The target is tRNA 2-thiouridine synthesizing protein B from Marinobacter.

Target sequence: MASIHTLHILNKSPDHPRFQRCLTALGPEDALMLIENGVLATTTAGRLATVSGQIYALSPDLEARGLQVDDSTFVPVDYEGMVRLTTEAGQVISW

Starting nanobody, numbered sequentially along the chain: QVQLQESGGGLVQAGGSLRLSCAVSGITVSDLGMYWYRQAPGKQRELVAIIWSDGYTHYADSAKGRFTISRDNTKNTVYLQMDNLKPEDTAVYYCNAEYHDDEYWGQGTQVTVSS

Predicted complex (target, then binder):
Amino acid sequence: MASIHTLHILNKSPDHPRFQRCLTALGPEDALMLIENGVLATTTAGRLATVSGQIYALSPDLEARGLQVDDSTFVPVDYEGMVRLTTEAGQVISW
Amino acid sequence: QVQLQESGGGLVQAGGSLRLSCAVSGITVSDLGMYWYRQAPGKQRELVAIIWSDGYTHYADSAKGRFTISRDNTKNTVYLQMDNLKPEDTAVYYCNAEYHDDEYWGQGTQVTVSS
Repeated sequence: MASIHTLHILNKSPDHPRFQRCLTALGPEDALMLIENGVLATTTAGRLATVSGQIYALSPDLEARGLQVDDSTFVPVDYEGMVRLTTEAGQVISW
Repeated sequence: QVQLQESGGGLVQAGGSLRLSCAVSGITVSDLGMYWYRQAPGKQRELVAIIWSDGYTHYADSAKGRFTISRDNTKNTVYLQMDNLKPEDTAVYYCNAEYHDDEYWGQGTQVTVSS
């Protein structure tokens, strides 16, 4: 019984063409995991206003960029948390 | 070929101001996020400011209220206005962009703030 249908792992920043393609592919039971330059989306959260599912951001990548997040939109996770999410998802797609 | 070139660095006394420029060719600055980073001797590179394609901006805590990122689309140039400079702002400043699957960096411009 997966709590997440698809976990989408996105390492592209908001202005990259694949960023919007990933958002378009999100289904209602999916979750978004931001890694690497994808965590820069936390600096322009309005770009994610239409996402209904949970949005995660990898804490090491936030820290490497000096970013802090408001828990209301983004859930920071460490590497162990990311692994746990991949095991909870029915499938994983990398962008 | 994408090229980024910073200019405008120099020596300035604490409390002073500088404006950095990043001249860009090969990409259009209004089509993508443009970033300023800095790196002080012996420290890790840190993000200073972002201007996104829609004009929305972000600043690191150390820069808020003192620095302003902007762009001039007719000159295809990004700026960093730095006011009320402090010795801890001393660093090499880099402009940066992500285009397709690559990151592009300028060669950097030195900013030195004396007390």

Nothing here was measured in a lab: the structures and all effects on binding are a model's predictions.

The first variant combines G33D, Y56D and D101N, and it ranks far worse than the starting nanobody. Originally, the backbone of Gly33 in CDR1 hydrogen-bonds to the target's Asp15, Tyr56 in CDR2 rests against the target's Thr44, and Asp101 in CDR3 grazes the target's Lys12 and His16. The model cannot place the mutated nanobody with confidence. A new negative charge beside Asp15 is a plausible cause, but the three mutations cannot be judged separately.

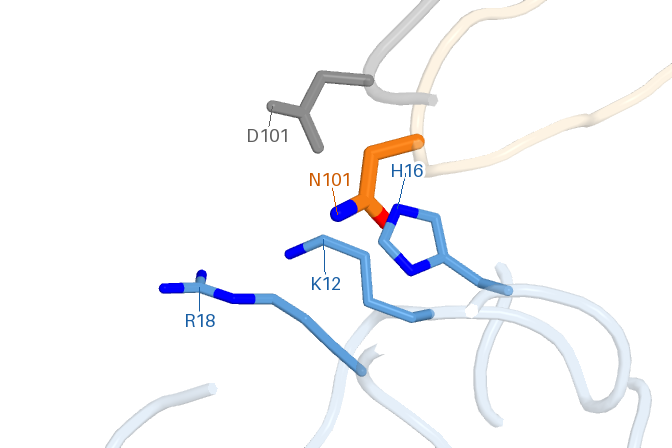
D101N near the target's Lys12, His16 and Arg18, with the variant laid onto the earlier pose; the old side chain is gray, the new one orange and target residues blue. Each close-up shows one of several predicted models, with close polar atoms joined by dashes; the text counts only contacts that most of the models share.

With S53K, Y56K and E103F, predicted affinity is much lower than at the start. In CDR2, Ser53 hydrogen-bonds to the target's Asp15 and Arg47, whereas lysine keeps only a backbone bond and some packing with Asp15. Lys56 finds no lasting partner, and Phe103 in CDR3 leans on the target's Asn37 where glutamate made a hydrogen bond. The nanobody's Trp52 also loses its bond to the target's Thr43. The loss of polar contacts may be what costs this variant.

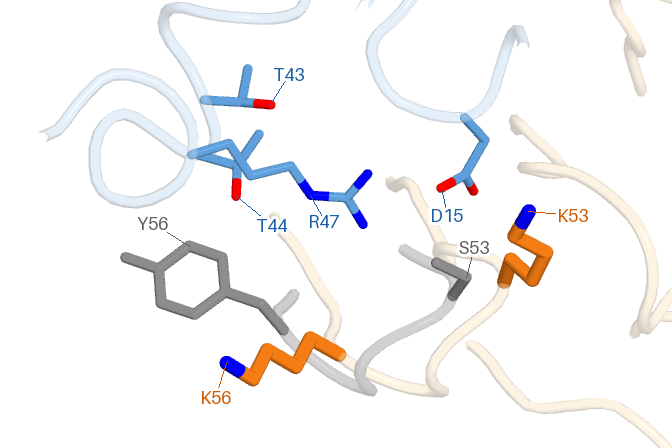
S53K and Y56K with the target's Asp15, Thr43, Thr44 and Arg47.

D31T, in CDR1, leaves the ranking about where it was. Aspartate and threonine both only brush the target's Asp15, so this position seems to contribute little. The starting nanobody remains the best design so far.

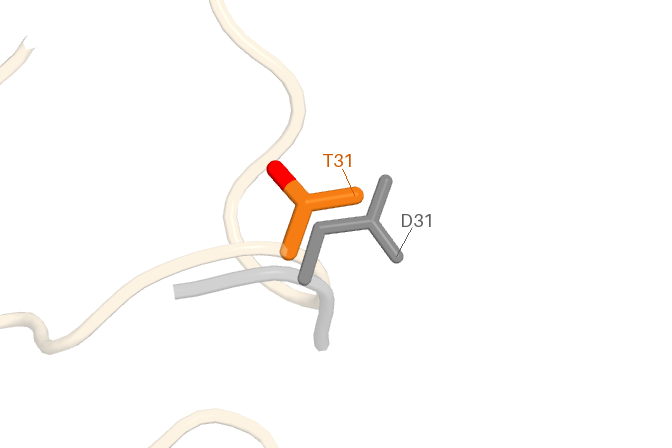
D31T, with no target residue close enough to be drawn.

Next come L32V, H58Y and D101E, which together are expected to help. In CDR1, Val32 is as peripheral as leucine was. In CDR2, Tyr58 keeps histidine's contact with the target's Thr43 and also reaches its Leu67. Glu101 forms salt bridges with the target's Lys12 and Arg18, and the nanobody's Glu98 gains a hydrogen bond to the target's Asn37. Glutamate is one carbon longer than aspartate, which may bring its charge within reach of those basic residues, though no mutation here is tested alone. All three are carried forward in the new best design so far.

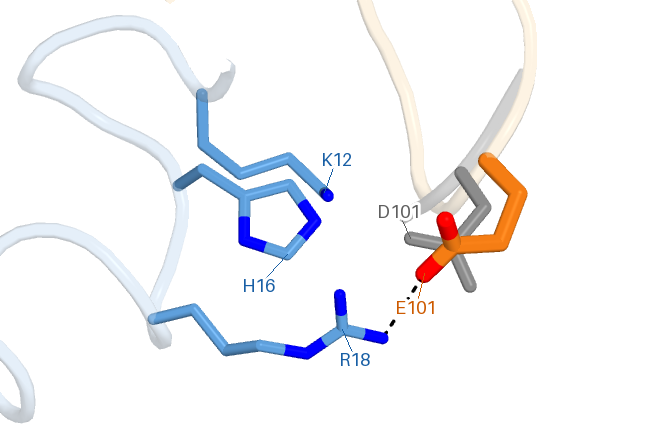
D101E with the target's Lys12, His16 and Arg18.

G33L makes the nanobody far less likely to bind, by the model, and no reliable pose emerges. Glycine has no side chain, which lets its backbone come close to the target's Asp15. There is probably no room for a leucine.

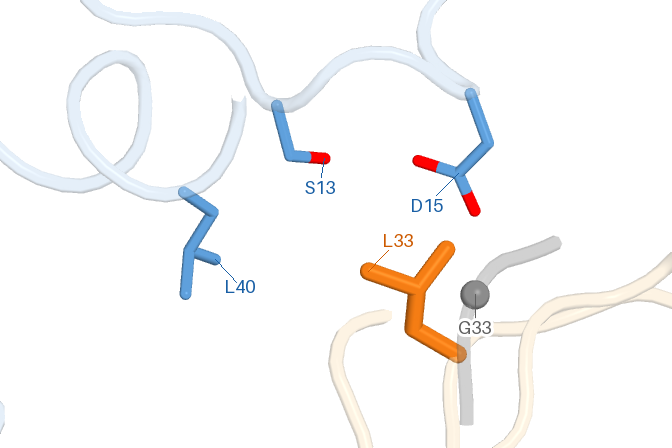
G33L with the target's Ser13, Asp15 and Leu40.

At the same position, G33R also ranks far below the best design so far. Arginine forms a salt bridge with the target's Asp15 and a hydrogen bond with its Ser13, but the pose shifts. The nanobody's Tyr35 loses its contacts with the target's Ser13 and Leu40, and its Trp52 comes away from Ser13, while framework Tyr37 gains a bond to the backbone of the target's Arg65. Even a complementary charge apparently cannot pay for the added bulk.

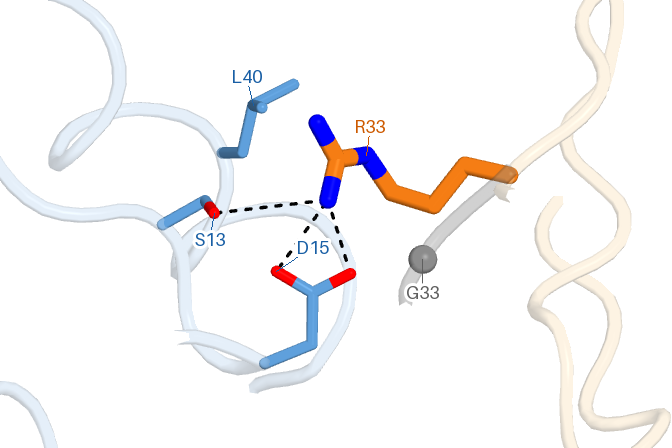
G33R with the target's Ser13, Asp15 and Leu40.

S53P is expected to hurt badly. Ser53 holds the target's Asp15 through both its backbone and its hydroxyl. Proline has neither a backbone NH nor a hydroxyl to offer, and it constrains the loop, which may be why the model finds no convincing complex.

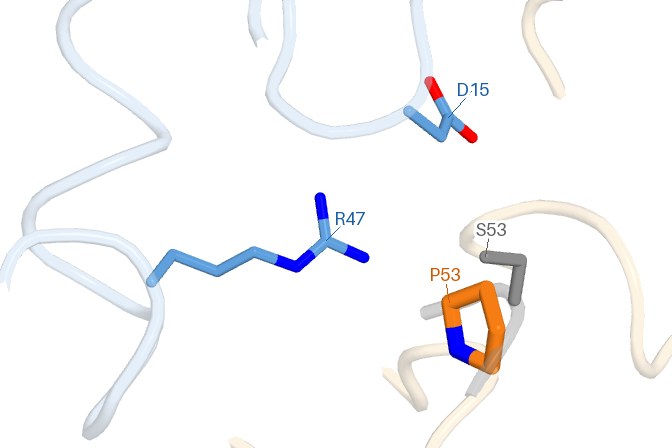
S53P with the target's Asp15 and Arg47.

Predicted affinity is essentially unchanged by E103G. The hydrogen bond to the target's Asn37 disappears along with the side chain. The nanobody's Tyr35, Glu98 and His100 also lose bonds to the target's Ser13 or His16, while its Glu101 gains one to His16. The contacts do not explain why this costs so little, and the mutation is not kept.

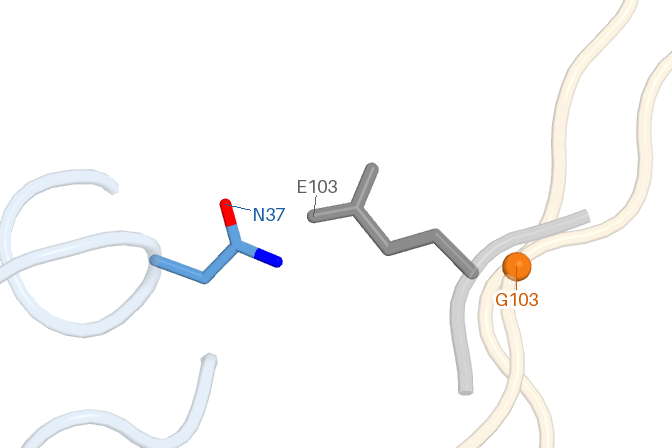
E103G with the target's Asn37.

The S53A variant ranks worse. Alanine keeps the backbone bond to the target's Asp15 and sits against that residue, but it cannot make serine's side-chain bond. This suggests that the hydroxyl matters in its own right.

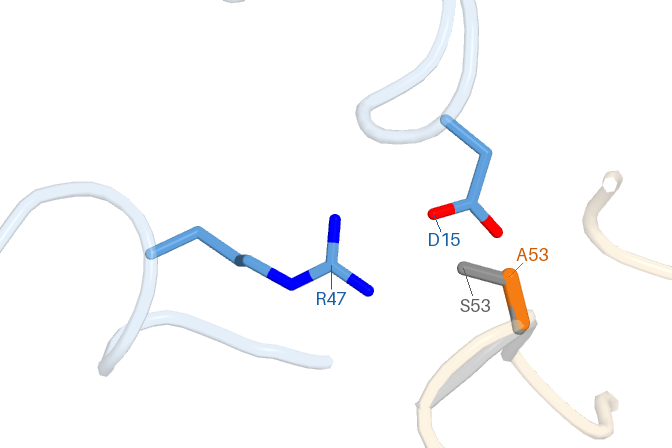
S53A with the target's Asp15 and Arg47.

Combining D31M, G33E and Y58R gives a much lower predicted affinity, and the model cannot settle on a pose. These mutations replace a marginal aspartate, the glycine beside the target's Asp15, and the tyrosine lying against its Thr43 and Leu67. Given the earlier results at position 33, the glutamate is the likeliest cause, although the other two may contribute.

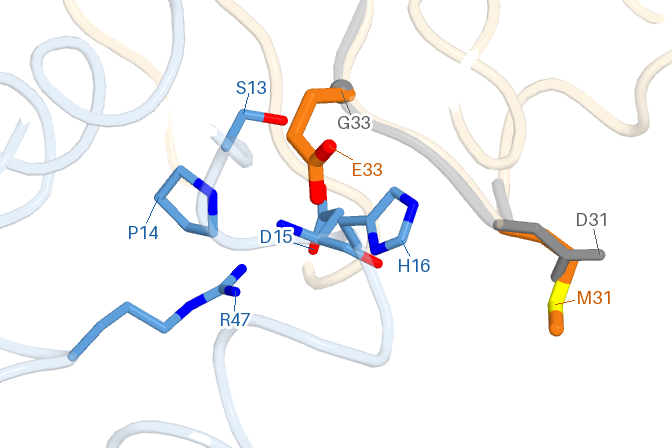
G33E and D31M, laid onto the earlier pose, with the target's Ser13, Pro14, Asp15, His16 and Arg47.

W52R, in CDR2, is less likely to bind, according to the model. Tryptophan spreads across the target's Ser13, Pro14, Asp15, Leu40 and Thr44 and hydrogen-bonds to its Thr43. Arginine touches only Pro14 and Asp15, forming a salt bridge with the latter. The nanobody's framework residues Tyr37 and Leu47 now meet the target, Tyr37 at Arg65 and Leu47 at both Arg65 and Leu67. However, Gly33 loses its bond to Asp15, Tyr58 leaves Leu67, and the nanobody's Asp54 loses its salt bridge to the target's Arg47. The new contacts seem not to make up for these losses.

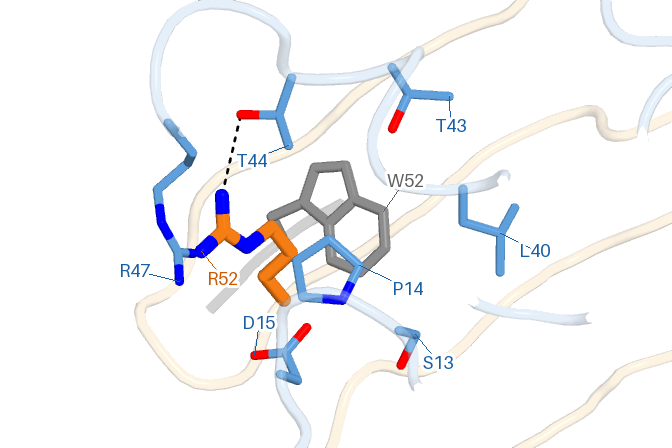
W52R with the target's Ser13, Pro14, Asp15, Leu40, Thr43, Thr44 and Arg47.

W52F ranks better and becomes the best design so far. Phenylalanine lies against the target's Pro14, Asp15 and Thr44. The same framework contacts appear as with arginine, including a backbone-to-backbone hydrogen bond between the nanobody's Leu47 and the target's Arg65, but this time Gly33 and Asp54 keep their partners. The nanobody's Tyr35, Tyr56 and Tyr58 do give up contacts with the target's Ser13, Thr44 and Leu67, respectively. A smaller aromatic ring may let the framework settle closer without disturbing the hold on Asp15 and Arg47.

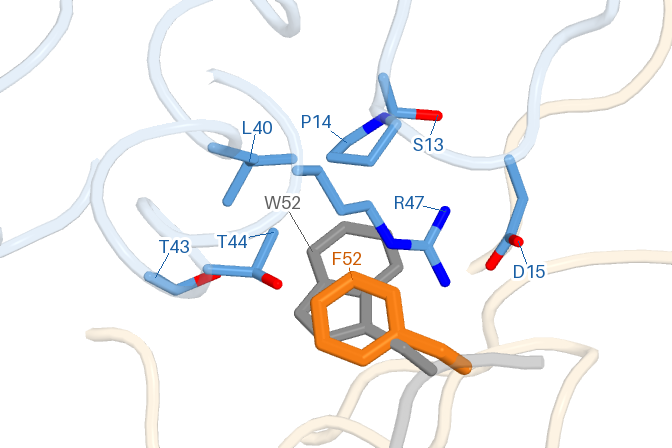
W52F with the target's Ser13, Pro14, Asp15, Leu40, Thr43, Thr44 and Arg47.

In CDR3, Y99D lowers predicted affinity sharply. Tyr99 has no stable contact with the target, and aspartate only skims the target's His16. The nearby Glu101 loses its salt bridge to the target's Arg18, so the effect may be indirect, perhaps through the shape of the loop.

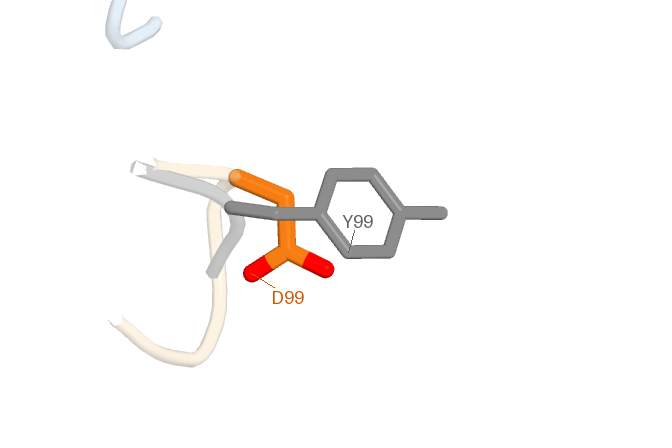
Y99D, with no target residue close enough to be drawn.

When Y99D is joined by T57L and H100E, the variant ranks about level with the best design so far. Position 57 in CDR2 has no lasting target contact before or after. Glu100 retains histidine's backbone bond to the target's His16 and adds packing on its Pro17. The nanobody's Tyr56 returns to the target's Thr44, while its Arg45 comes near the like-charged Arg65 of the target. The bridge from Glu101 to Arg18 is still missing, so its loss is unlikely to be the whole explanation for Y99D alone. The two added mutations appear to compensate, but their shares are unknown, and none of the three is kept.

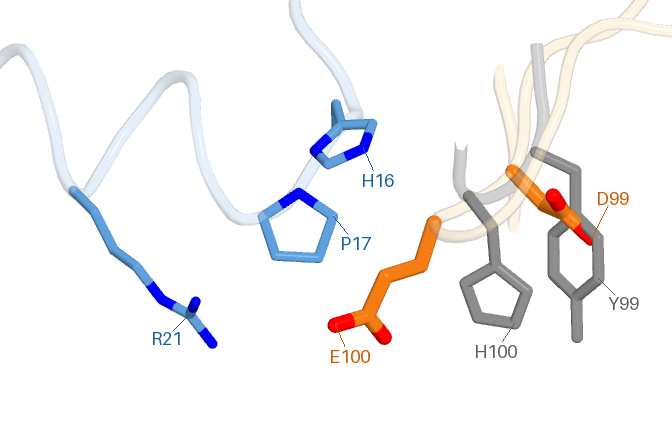
H100E and Y99D with the target's His16, Pro17 and Arg21.

On its own, G33E ranks far worse and yields no trustworthy pose. It puts both bulk and negative charge where glycine's backbone met the target's Asp15. Since neutral leucine and positive arginine also fare poorly, size is probably the shared problem.

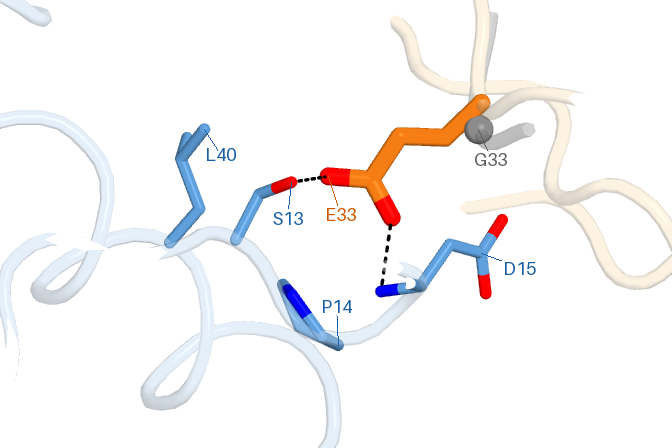
G33E with the target's Ser13, Pro14, Asp15 and Leu40.

With Y56S, predicted affinity is higher, and the mutation is kept. By this stage Tyr56 only grazes the target's Thr44, and serine makes similarly faint contact with its Arg47. The contacts do not account for the gain.

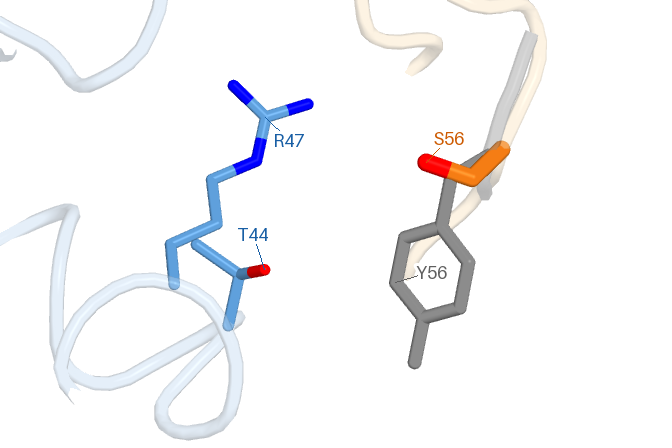
Y56S with the target's Thr44 and Arg47.

That variant is the best design overall. It carries L32V, W52F, Y56S, H58Y and D101E, ranks far better than the starting nanobody, and has a confidently predicted interface.

Final sequence: QVQLQESGGGLVQAGGSLRLSCAVSGITVSDVGMYWYRQAPGKQRELVAIIFSDGSTYYADSAKGRFTISRDNTKNTVYLQMDNLKPEDTAVYYCNAEYHEDEYWGQGTQVTVSS

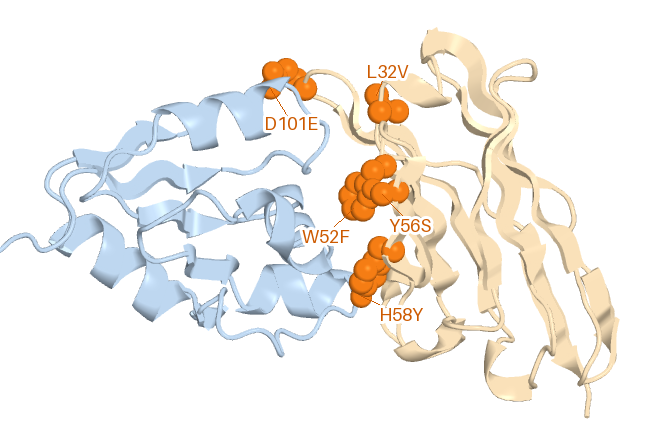
The final complex, with the target in pale blue, the nanobody in pale orange and the side chains that differ from the start as orange spheres.

The predictions favor a binder that fits closely around the target's loop from Lys12 to His16, especially Asp15. That means glycine at nanobody position 33 and serine at 53, both hydrogen-bonding to Asp15, with Glu98 and the backbone of His100 holding the target's Ser13 and His16. At position 52, an aromatic side chain suits the surface around the target's Pro14 and Thr44, and phenylalanine is preferred to tryptophan.

Around this core, the favored design pairs acidic side chains with the target's basic ones: Asp54 with Arg47, and Glu101 with Lys12 and Arg18. The nanobody's Tyr35 covers the target's Leu40, its Ile50 and Tyr58 cover Thr43, and its Tyr37 and Leu47 rest on the stretch from Arg65 to Leu67. A small serine is favored over tyrosine at position 56, while positions 31 and 103 tolerate the single mutations tried.

The predictions argue against adding a side chain at 33, removing the hydroxyl at 53, or changing Tyr99 to aspartate on its own. They also argue against reaching for the target's Asp15 with an arginine at 33 or 52, since in both cases the salt bridge forms and the design still ranks worse.